Client: My target is a Rap1a immunity protein domain-containing protein from Pseudomonadota, possibly just one domain of it. The site is a helical surface with adjoining loops.

Target sequence: MNLFRKLMFILLFSGLLNSNAVLAEDEPEILSAGELLASCEEGYAPGAPNQYCMRYVFGLVQTVLGLQQADGSAPIFCIDPQVVRLEAATENVMAYLRSQSSRANDEAQIIVVEALNKNYPCPATGGQI

Starting minibinder, 67 residues: QLFYLGVDPDEEELVERFIEKLEEKVPELVEEHRREGRKESREAFILRMAPIAFQIFLETQREIEAQ

Backbone model:
Amino acid sequence: MNLFRKLMFILLFSGLLNSNAVLAEDEPEILSAGELLASCEEGYAPGAPNQYCMRYVFGLVQTVLGLQQADGSAPIFCIDPQVVRLEAATENVMAYLRSQSSRANDEAQIIVVEALNKNYPCPATGGQI
Amino acid sequence: QLFYLGVDPDEEELVERFIEKLEEKVPELVEEHRREGRKESREAFILRMAPIAFQIFLETQREIEAQ
Repeated sequence: MNLFRKLMFILLFSGLLNSNAVLAEDEPEILSAGELLASCEEGYAPGAPNQYCMRYVFGLVQTVLGLQQADGSAPIFCIDPQVVRLEAATENVMAYLRSQSSRANDEAQIIVVEALNKNYPCPATGGQI
Repeated sequence: QLFYLGVDPDEEELVERFIEKLEEKVPELVEEHRREGRKESREAFILRMAPIAFQIFLETQREIEAQ
């Protein structure tokens, strides 16, 4: 504590940068597809994916939809929120991750978006297929 | 927009805050894309940006959990 207050004066112009610029987030870890799948398999039971896995899929769906909404882009996947259950979407993602074991070192987000696109494709003409 | 994957009311706030942060970030992402001169579809652009935007989602989640 004693030296921290002195460092505040020295770091006034870069003190926030030191805490923000270097560690903009204290969770810098990008999950690999293999790491995500391993976490999803912990205690998995058919029809009941674990909460961590379901939260990851939910978060990534919201991430892509939010980015598309903010950018005004057409959807990459077409999930009907009144029909598709998170458990089912999560199980489809897990199945795809298992099929992509040769890409276990790829970033999980990329593989999961591929899974969602394949399982919930958007029709080329705007209809549902 | 919210979507019906068994959404908890607490998830509504997360999504709303996340979209607000994205709306601040999107101009930067679009400008970077323009400077790069890439010839890619908007779908390919969104897929390339998703890992970056997901970090914003995780940050927003942590902020809400720290409240």

Consultant: The binder has an opening loop and two helices. All structures and binding outcomes here are computed, not measured. Each mutant is made from, and compared with, the best design so far, the incumbent.

Client: In the binder's second helix, Arg62 grazes target Glu25. Does R62K weaken or strengthen binding?

Consultant: Neither; predicted binding is steady, and the start remains the incumbent. Lysine keeps the charge but finds no lasting partner, suggesting that the contact matters little.

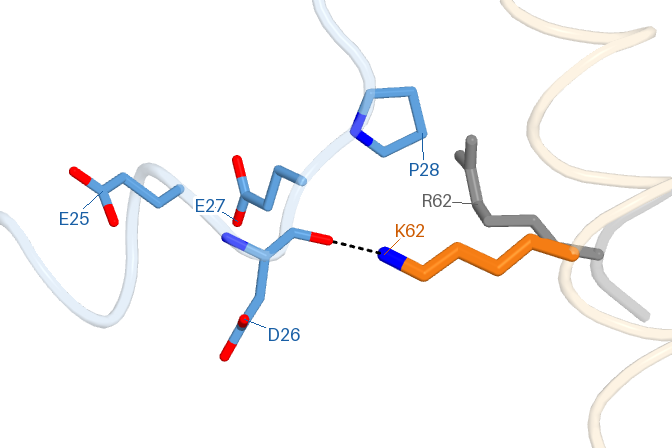
R62K near target Glu25, Asp26 and Glu27, with the old side chain gray, the new one orange and target residues blue. Each close-up shows one of several predicted models, with close polar atoms joined by dashes; some don't hold up in repeat predictions, and the text doesn't count them.

Client: On the same helix, Phe54 rests on target Tyr56 and Gly59, and binder Phe57 on target Phe58 and Gly59. Is F54R+F57T likely to strengthen binding?

Consultant: No, it probably weakens it greatly, and no reliable pose emerges. Charged and small polar side chains presumably cover this aromatic patch poorly, though neither substitution can be blamed alone.

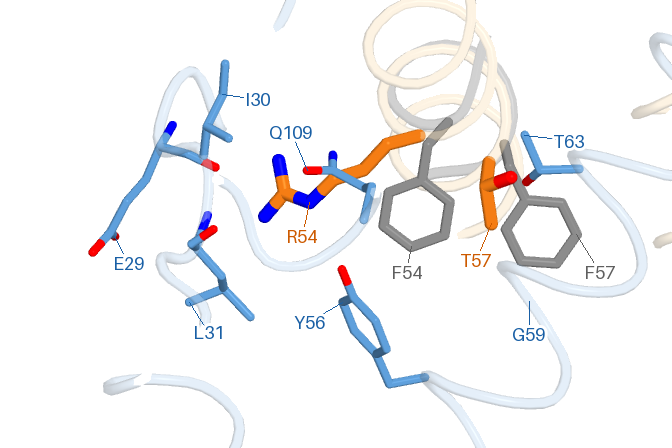
F54R+F57T laid onto the incumbent's pose, with target Tyr56, Gly59 and Thr63.

Client: Binder Phe45, also in the second helix, has no stable target contact. How does F45L fare against the incumbent?

Consultant: It fares about equally in the predictions and is not kept. The pose shifts, with binder Pro51 reaching target Ile30 and binder Leu5 leaving target Leu86, perhaps an even trade.

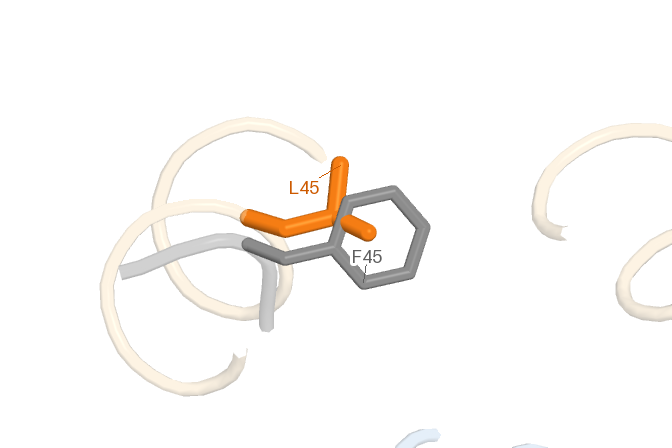
F45L with the old binder laid onto the new pose and no target residue close enough to draw.

Client: Binder Phe3 and Met49 brush target Pro81 and Leu67, respectively. Binder Leu47 sits on target Val113, and binder Phe57 on target Phe58 and Gly59. Does F3R+L47F+M49F+F57H weaken or strengthen binding?

Consultant: It sharply weakens predicted binding, leaving no trustworthy pose. A more polar residue at 57 may again be costly, but the other substitutions could contribute.

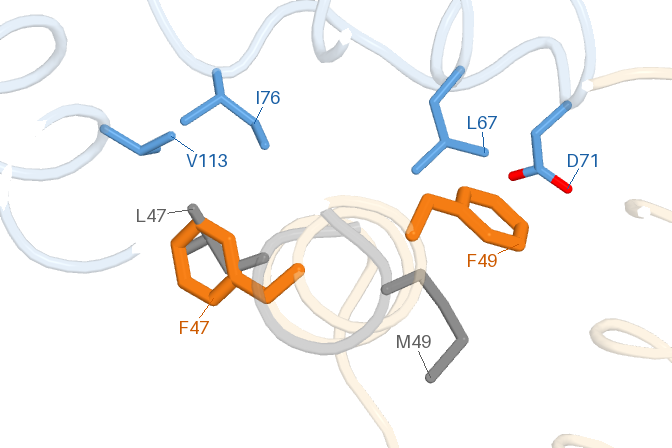
L47F+M49F from this mutant, laid onto the incumbent's pose near target Leu67, Ile76 and Val113.

Client: Binder Glu11 forms a salt bridge with target Arg55, while binder Leu22 and Glu65 skim target Thr63 and Arg55. Binder Phe57 sits as before. Is E11K+L22K+F57Y+E65S likely to strengthen binding?

Consultant: No, it probably weakens it, so the start stays. Lys11 may repel target Arg55, but the pose is too uncertain to support any one explanation.

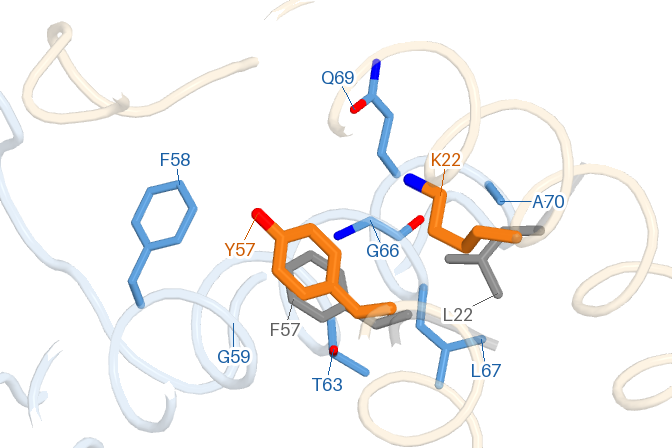
F57Y+L22K from this mutant, laid onto the incumbent's pose near target Phe58, Gly59 and Thr63.

Client: Arg42, in the binder's second helix, makes a salt bridge to target Asp71 and a hydrogen bond to its backbone. How does R42S fare?

Consultant: It fares far better in the predictions and becomes the incumbent. Serine still hydrogen-bonds to target Asp71, and the pose shifts. Binder Phe3 gains target Phe58 and Leu86, which binder Val7 and Leu5 respectively lose. Arginine may hold the binder in a less favorable position despite its salt bridge.

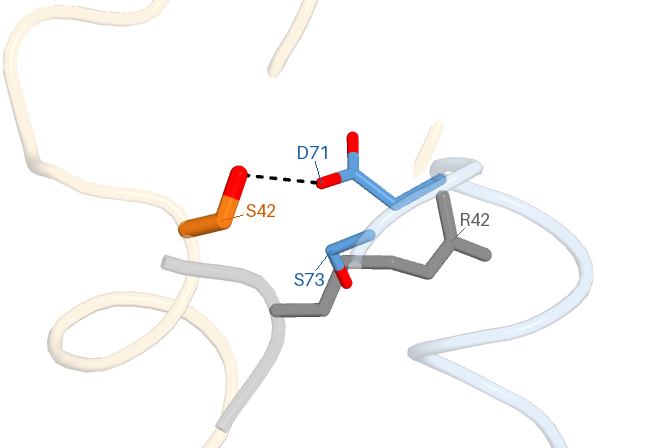
R42S beside target Asp71 and Ser73, with the old binder laid onto the new pose.

Client: Now binder Ser42 bonds to target Asp71, and binder Phe57 covers target Arg55, Phe58 and Gly59. Binder Gly6 grazes target Glu87, and binder Lys25 has no steady partner. Does G6N+K25Y+S42H+F57I weaken or strengthen binding?

Consultant: It weakens modelled binding. His42 bonds to target Asp71 and Ser73, but binder Ile57 retains only target Arg55, and the other new residues contribute little contact. Binder Leu29 and Ile46 also leave target Leu67. Reduced hydrophobic packing is a plausible cause, with no single substitution isolated.

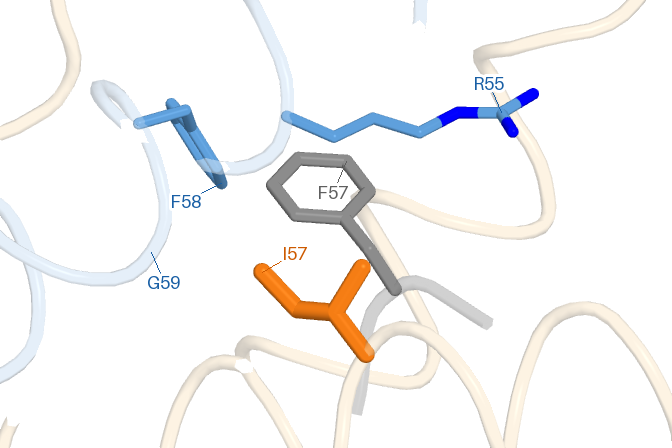
F57I beside target Arg55, Phe58 and Gly59.

Client: In the binder's loop, Phe3 nestles among target Phe58, Val61, Ile79, Leu86 and Ala89. Is F3K likely to strengthen binding?

Consultant: No, it probably weakens it, and the incumbent stands. Lysine only brushes target Arg85. In this mutant, the hydrophobic pocket seems to lose its occupant without adequate compensation.

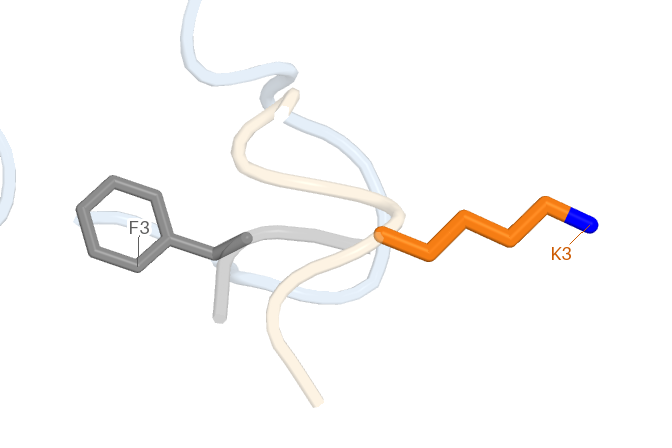
F3K with the old binder laid onto the new pose and no target residue within drawing range.

Client: Binder Gln1 skims target Pro81, and binder Glu11 meets target Gln51 and Arg55. Binder Phe18 covers target Phe58, Gly59 and Gln62, and binder Phe54 lies against target Tyr52 and Tyr56. How does Q1L+E11H+F18Q+F54Y fare?

Consultant: It fares worse in the predictions. Binder Leu1 reaches target Gln62, and binder His11 and Tyr54 hydrogen-bond to target Gln51 and Tyr52. However, the salt bridge from position 11 disappears and binder Gln18 makes only glancing contact. Together those losses may outweigh the gains.

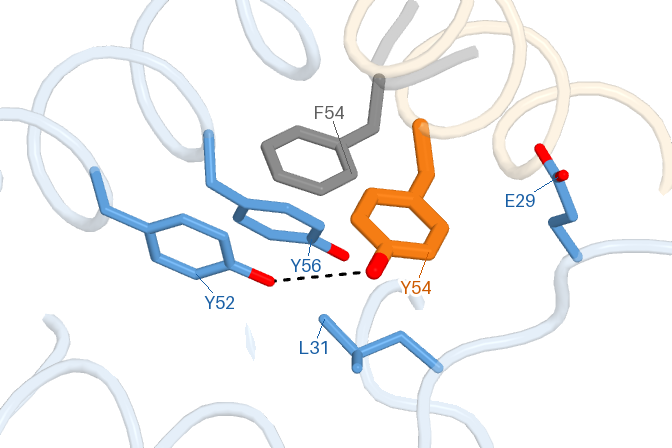
F54Y among target Glu29, Leu31, Tyr52 and Tyr56.

Client: Ala53, in the binder's second helix, sits against target Gly59 and Thr63. Does A53G weaken or strengthen binding?

Consultant: It strengthens predicted binding and joins R42S in the incumbent. The glycine backbone hydrogen-bonds to target Thr63, and binder Ala50 gains target Leu60. Glycine usually costs helix stability, but removing the methyl group may allow a closer fit here.

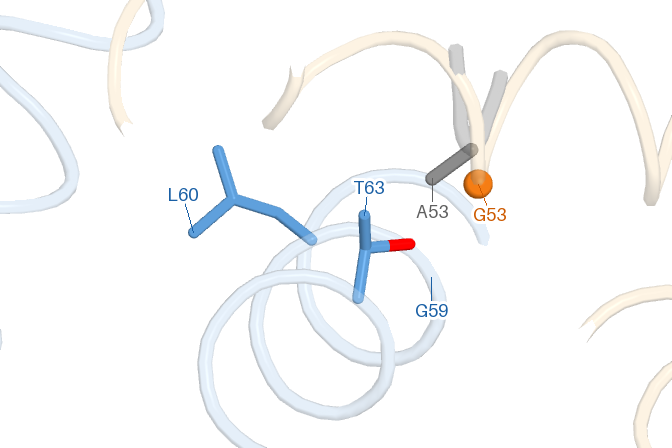
A53G facing target Gly59, Leu60 and Thr63.

Client: Binder Phe3 now contacts target Val61, Ile79, Arg85 and Leu86, while binder Gly6 has no regular partner. Binder Phe57 rests on target Arg55 and Phe58, and binder Gln61 hydrogen-bonds to that arginine. Is F3K+G6P+F57I+Q61E likely to strengthen binding?

Consultant: Yes, likely, and all four carry forward. Binder Glu61 forms a salt bridge with target Arg55, and binder Pro6 meets target Pro81. Binder Ile57 keeps both partners, while binder Lys3 only grazes target Gln62. Binder Tyr4 gains target Phe58 and Gln62. F3K alone is unfavorable in the earlier setting, so a rearranged loop and the new charge pair may compensate.

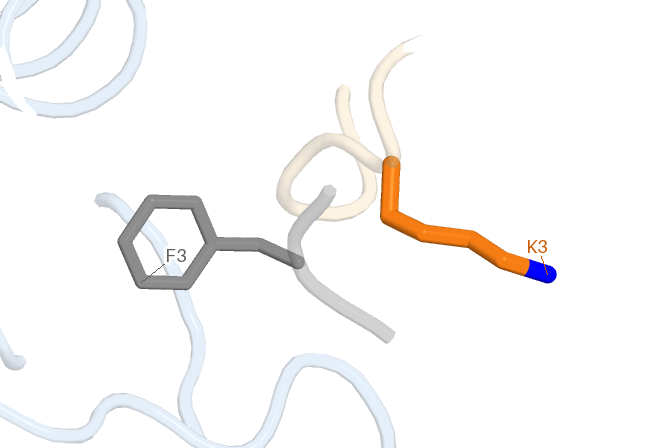
F3K from this mutant, with the old binder laid onto the new pose and no target residue near enough to show.

Client: Binder Ser42 still hydrogen-bonds to target Asp71. How does S42Y fare?

Consultant: About equally in the predictions, so serine stays. Tyrosine exchanges the bond for packing against target Asp71, Ser73 and Ile76. Since a large ring fits, smallness alone probably doesn't explain serine's advantage over arginine.

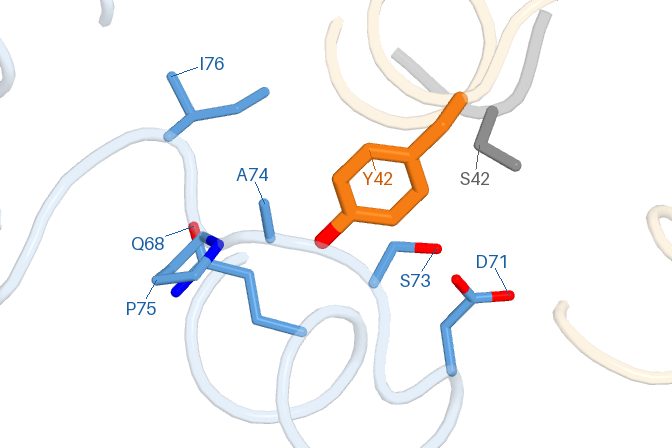
S42Y near target Asp71, Ser73 and Ile76.

Client: Glu24, in the binder's first helix, makes no lasting target contact. Does E24D weaken or strengthen binding?

Consultant: Neither; computed binding holds steady, and the incumbent stays. Aspartate keeps the charge and likewise lacks a partner, which probably explains the indifference.

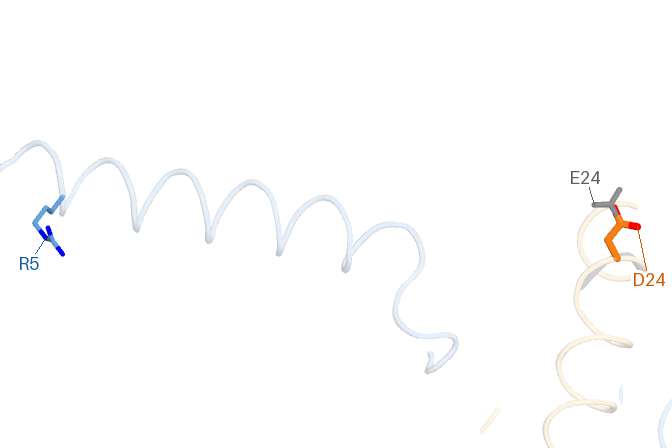
E24D with target Arg5.

Client: Along that helix, Glu24 and Pro27 lack steady partners, while Val30 touches target Ala70 and Asp71. In the second helix, binder Glu61 pairs with target Arg55. Is E24P+P27Y+V30R+E61L likely to strengthen binding?

Consultant: No, it is probably neutral and isn't kept. In the binder, Arg30 retains valine's partners, Pro24 has none, and Tyr27 skims target Ala70. Binder Leu61 lies against target Arg55, so that salt bridge seems dispensable in this combination, though gains and losses may cancel.

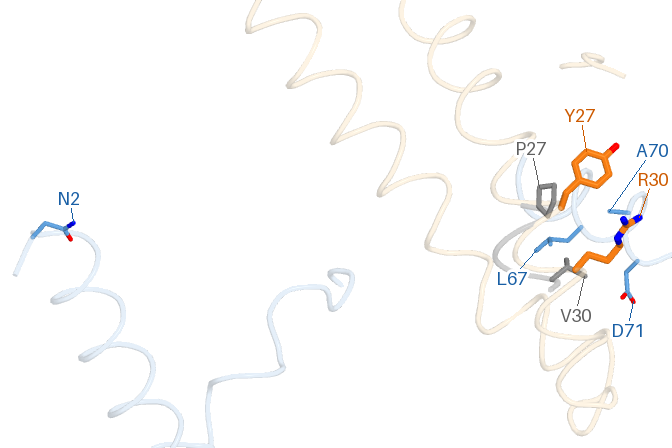
V30R+P27Y near target Leu67, Ala70 and Asp71.

Client: Pro6 in the binder's loop rests on target Pro81, and Val15 in its first helix on target Phe58. How does P6Q+V15A fare?

Consultant: It fares better in the predictions and becomes the incumbent. Binder Gln6 hydrogen-bonds to the backbone of target Gln82, and its own backbone pairs with those of target Val84 and Leu86. Binder Ala15 keeps target Phe58, while binder Gly53 loses its bond to target Thr63. Proline lacks a backbone amide hydrogen, so replacing it may permit this pairing, although V15A could also contribute.

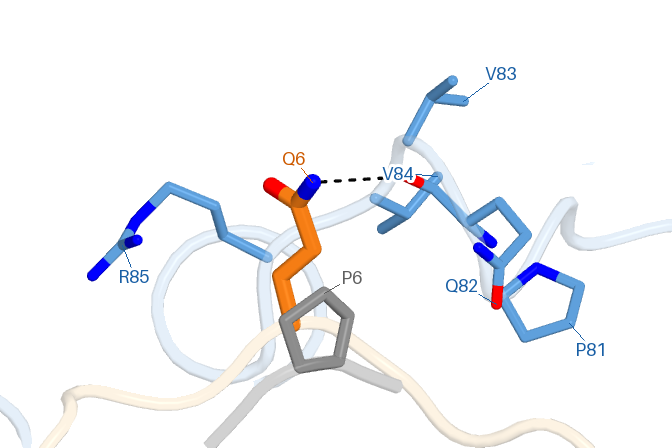
P6Q alongside target Pro81, Gln82, Val84 and Arg85.

Client: Binder Ile57 lies against target Arg55 and Phe58. Does I57L weaken or strengthen binding?

Consultant: Neither; expected binding is steady, and isoleucine stays. Leucine touches the same residues, so either branched hydrophobic shape seems to fit.

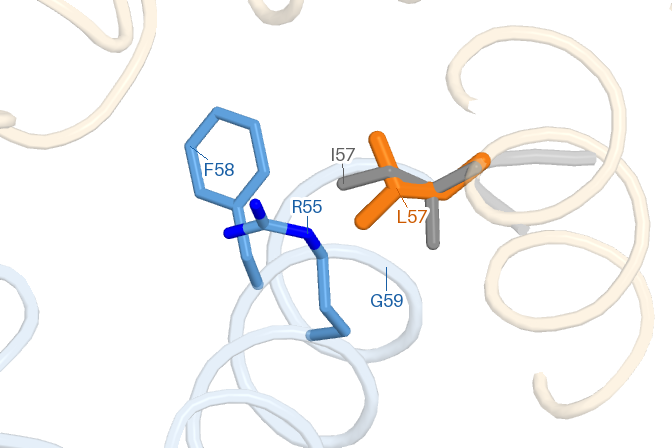
I57L beside target Arg55, Phe58 and Gly59.

Client: Glu43, in the binder's second helix, just reaches target Ile76. Is E43P likely to strengthen binding?

Consultant: No, probably neutral, so it isn't carried forward. Proline makes no stable contact, but there is apparently little to lose here.

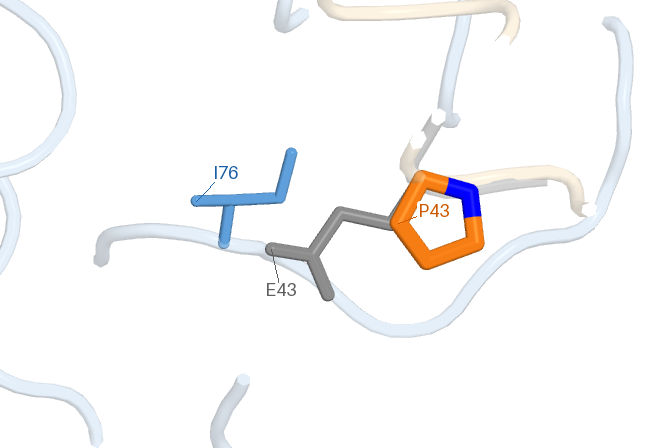
E43P near target Ile76.

Client: Further along, binder Met49 now leans on target Asp26 and Pro28. How does M49A fare?

Consultant: About equally in the predictions, so methionine stays. Alanine only brushes target Thr63 and Leu67. Binder Gln55 loses its contact with target Pro28, while the backbone of binder Leu47 gains a bond to target Gln109. Methionine's packing appears dispensable.

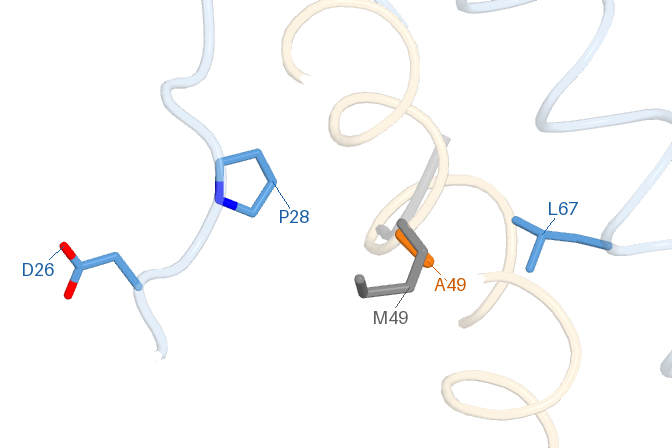
M49A with target Asp26, Pro28 and Leu67.

Client: Which design ranks best overall?

Consultant: The one carrying F3K+G6Q+V15A+R42S+A53G+F57I+Q61E. Its predicted binding is far better than the start's, with a confidently modelled interface.

Its sequence: QLKYLQVDPDEEELAERFIEKLEEKVPELVEEHRREGRKESSEAFILRMAPIGFQIILETEREIEAQ

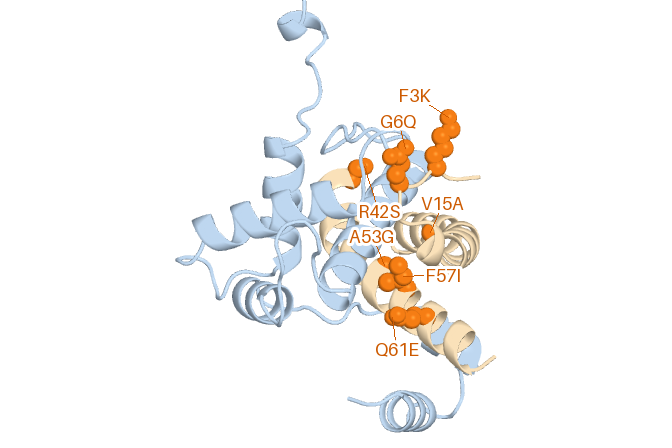
The whole final complex, with the target pale blue, the binder pale orange and side chains that differ from the start as orange spheres.

Client: What does this target want from a binder?

Consultant: The predictions favor hydrophobic cover for its helical face. Binder Phe18, Phe54 and isoleucine or leucine at 57 lie around target Tyr56, Phe58 and Gly59. Binder Ile46 covers target Val64 and Leu67, and binder Leu47 meets target Val113. Single substitutions favor glycine over alanine at 53 and serine over arginine at 42, where tyrosine does about as well as serine.

They also favor a loop that puts a hydrophobic side chain, finally binder Leu5, against target Val61, Ile79 and Leu86, with binder Gln6 pairing with the target's backbone. Binder Glu11 and Glu61 complement target Arg55, though the charge at 61 appears optional.

They argue against removing the loop's hydrophobic anchor without compensation. They also disfavor polar or charged replacements at binder positions 18, 54 and 57, and losing the acid at 11, although those warnings rest on combined substitutions.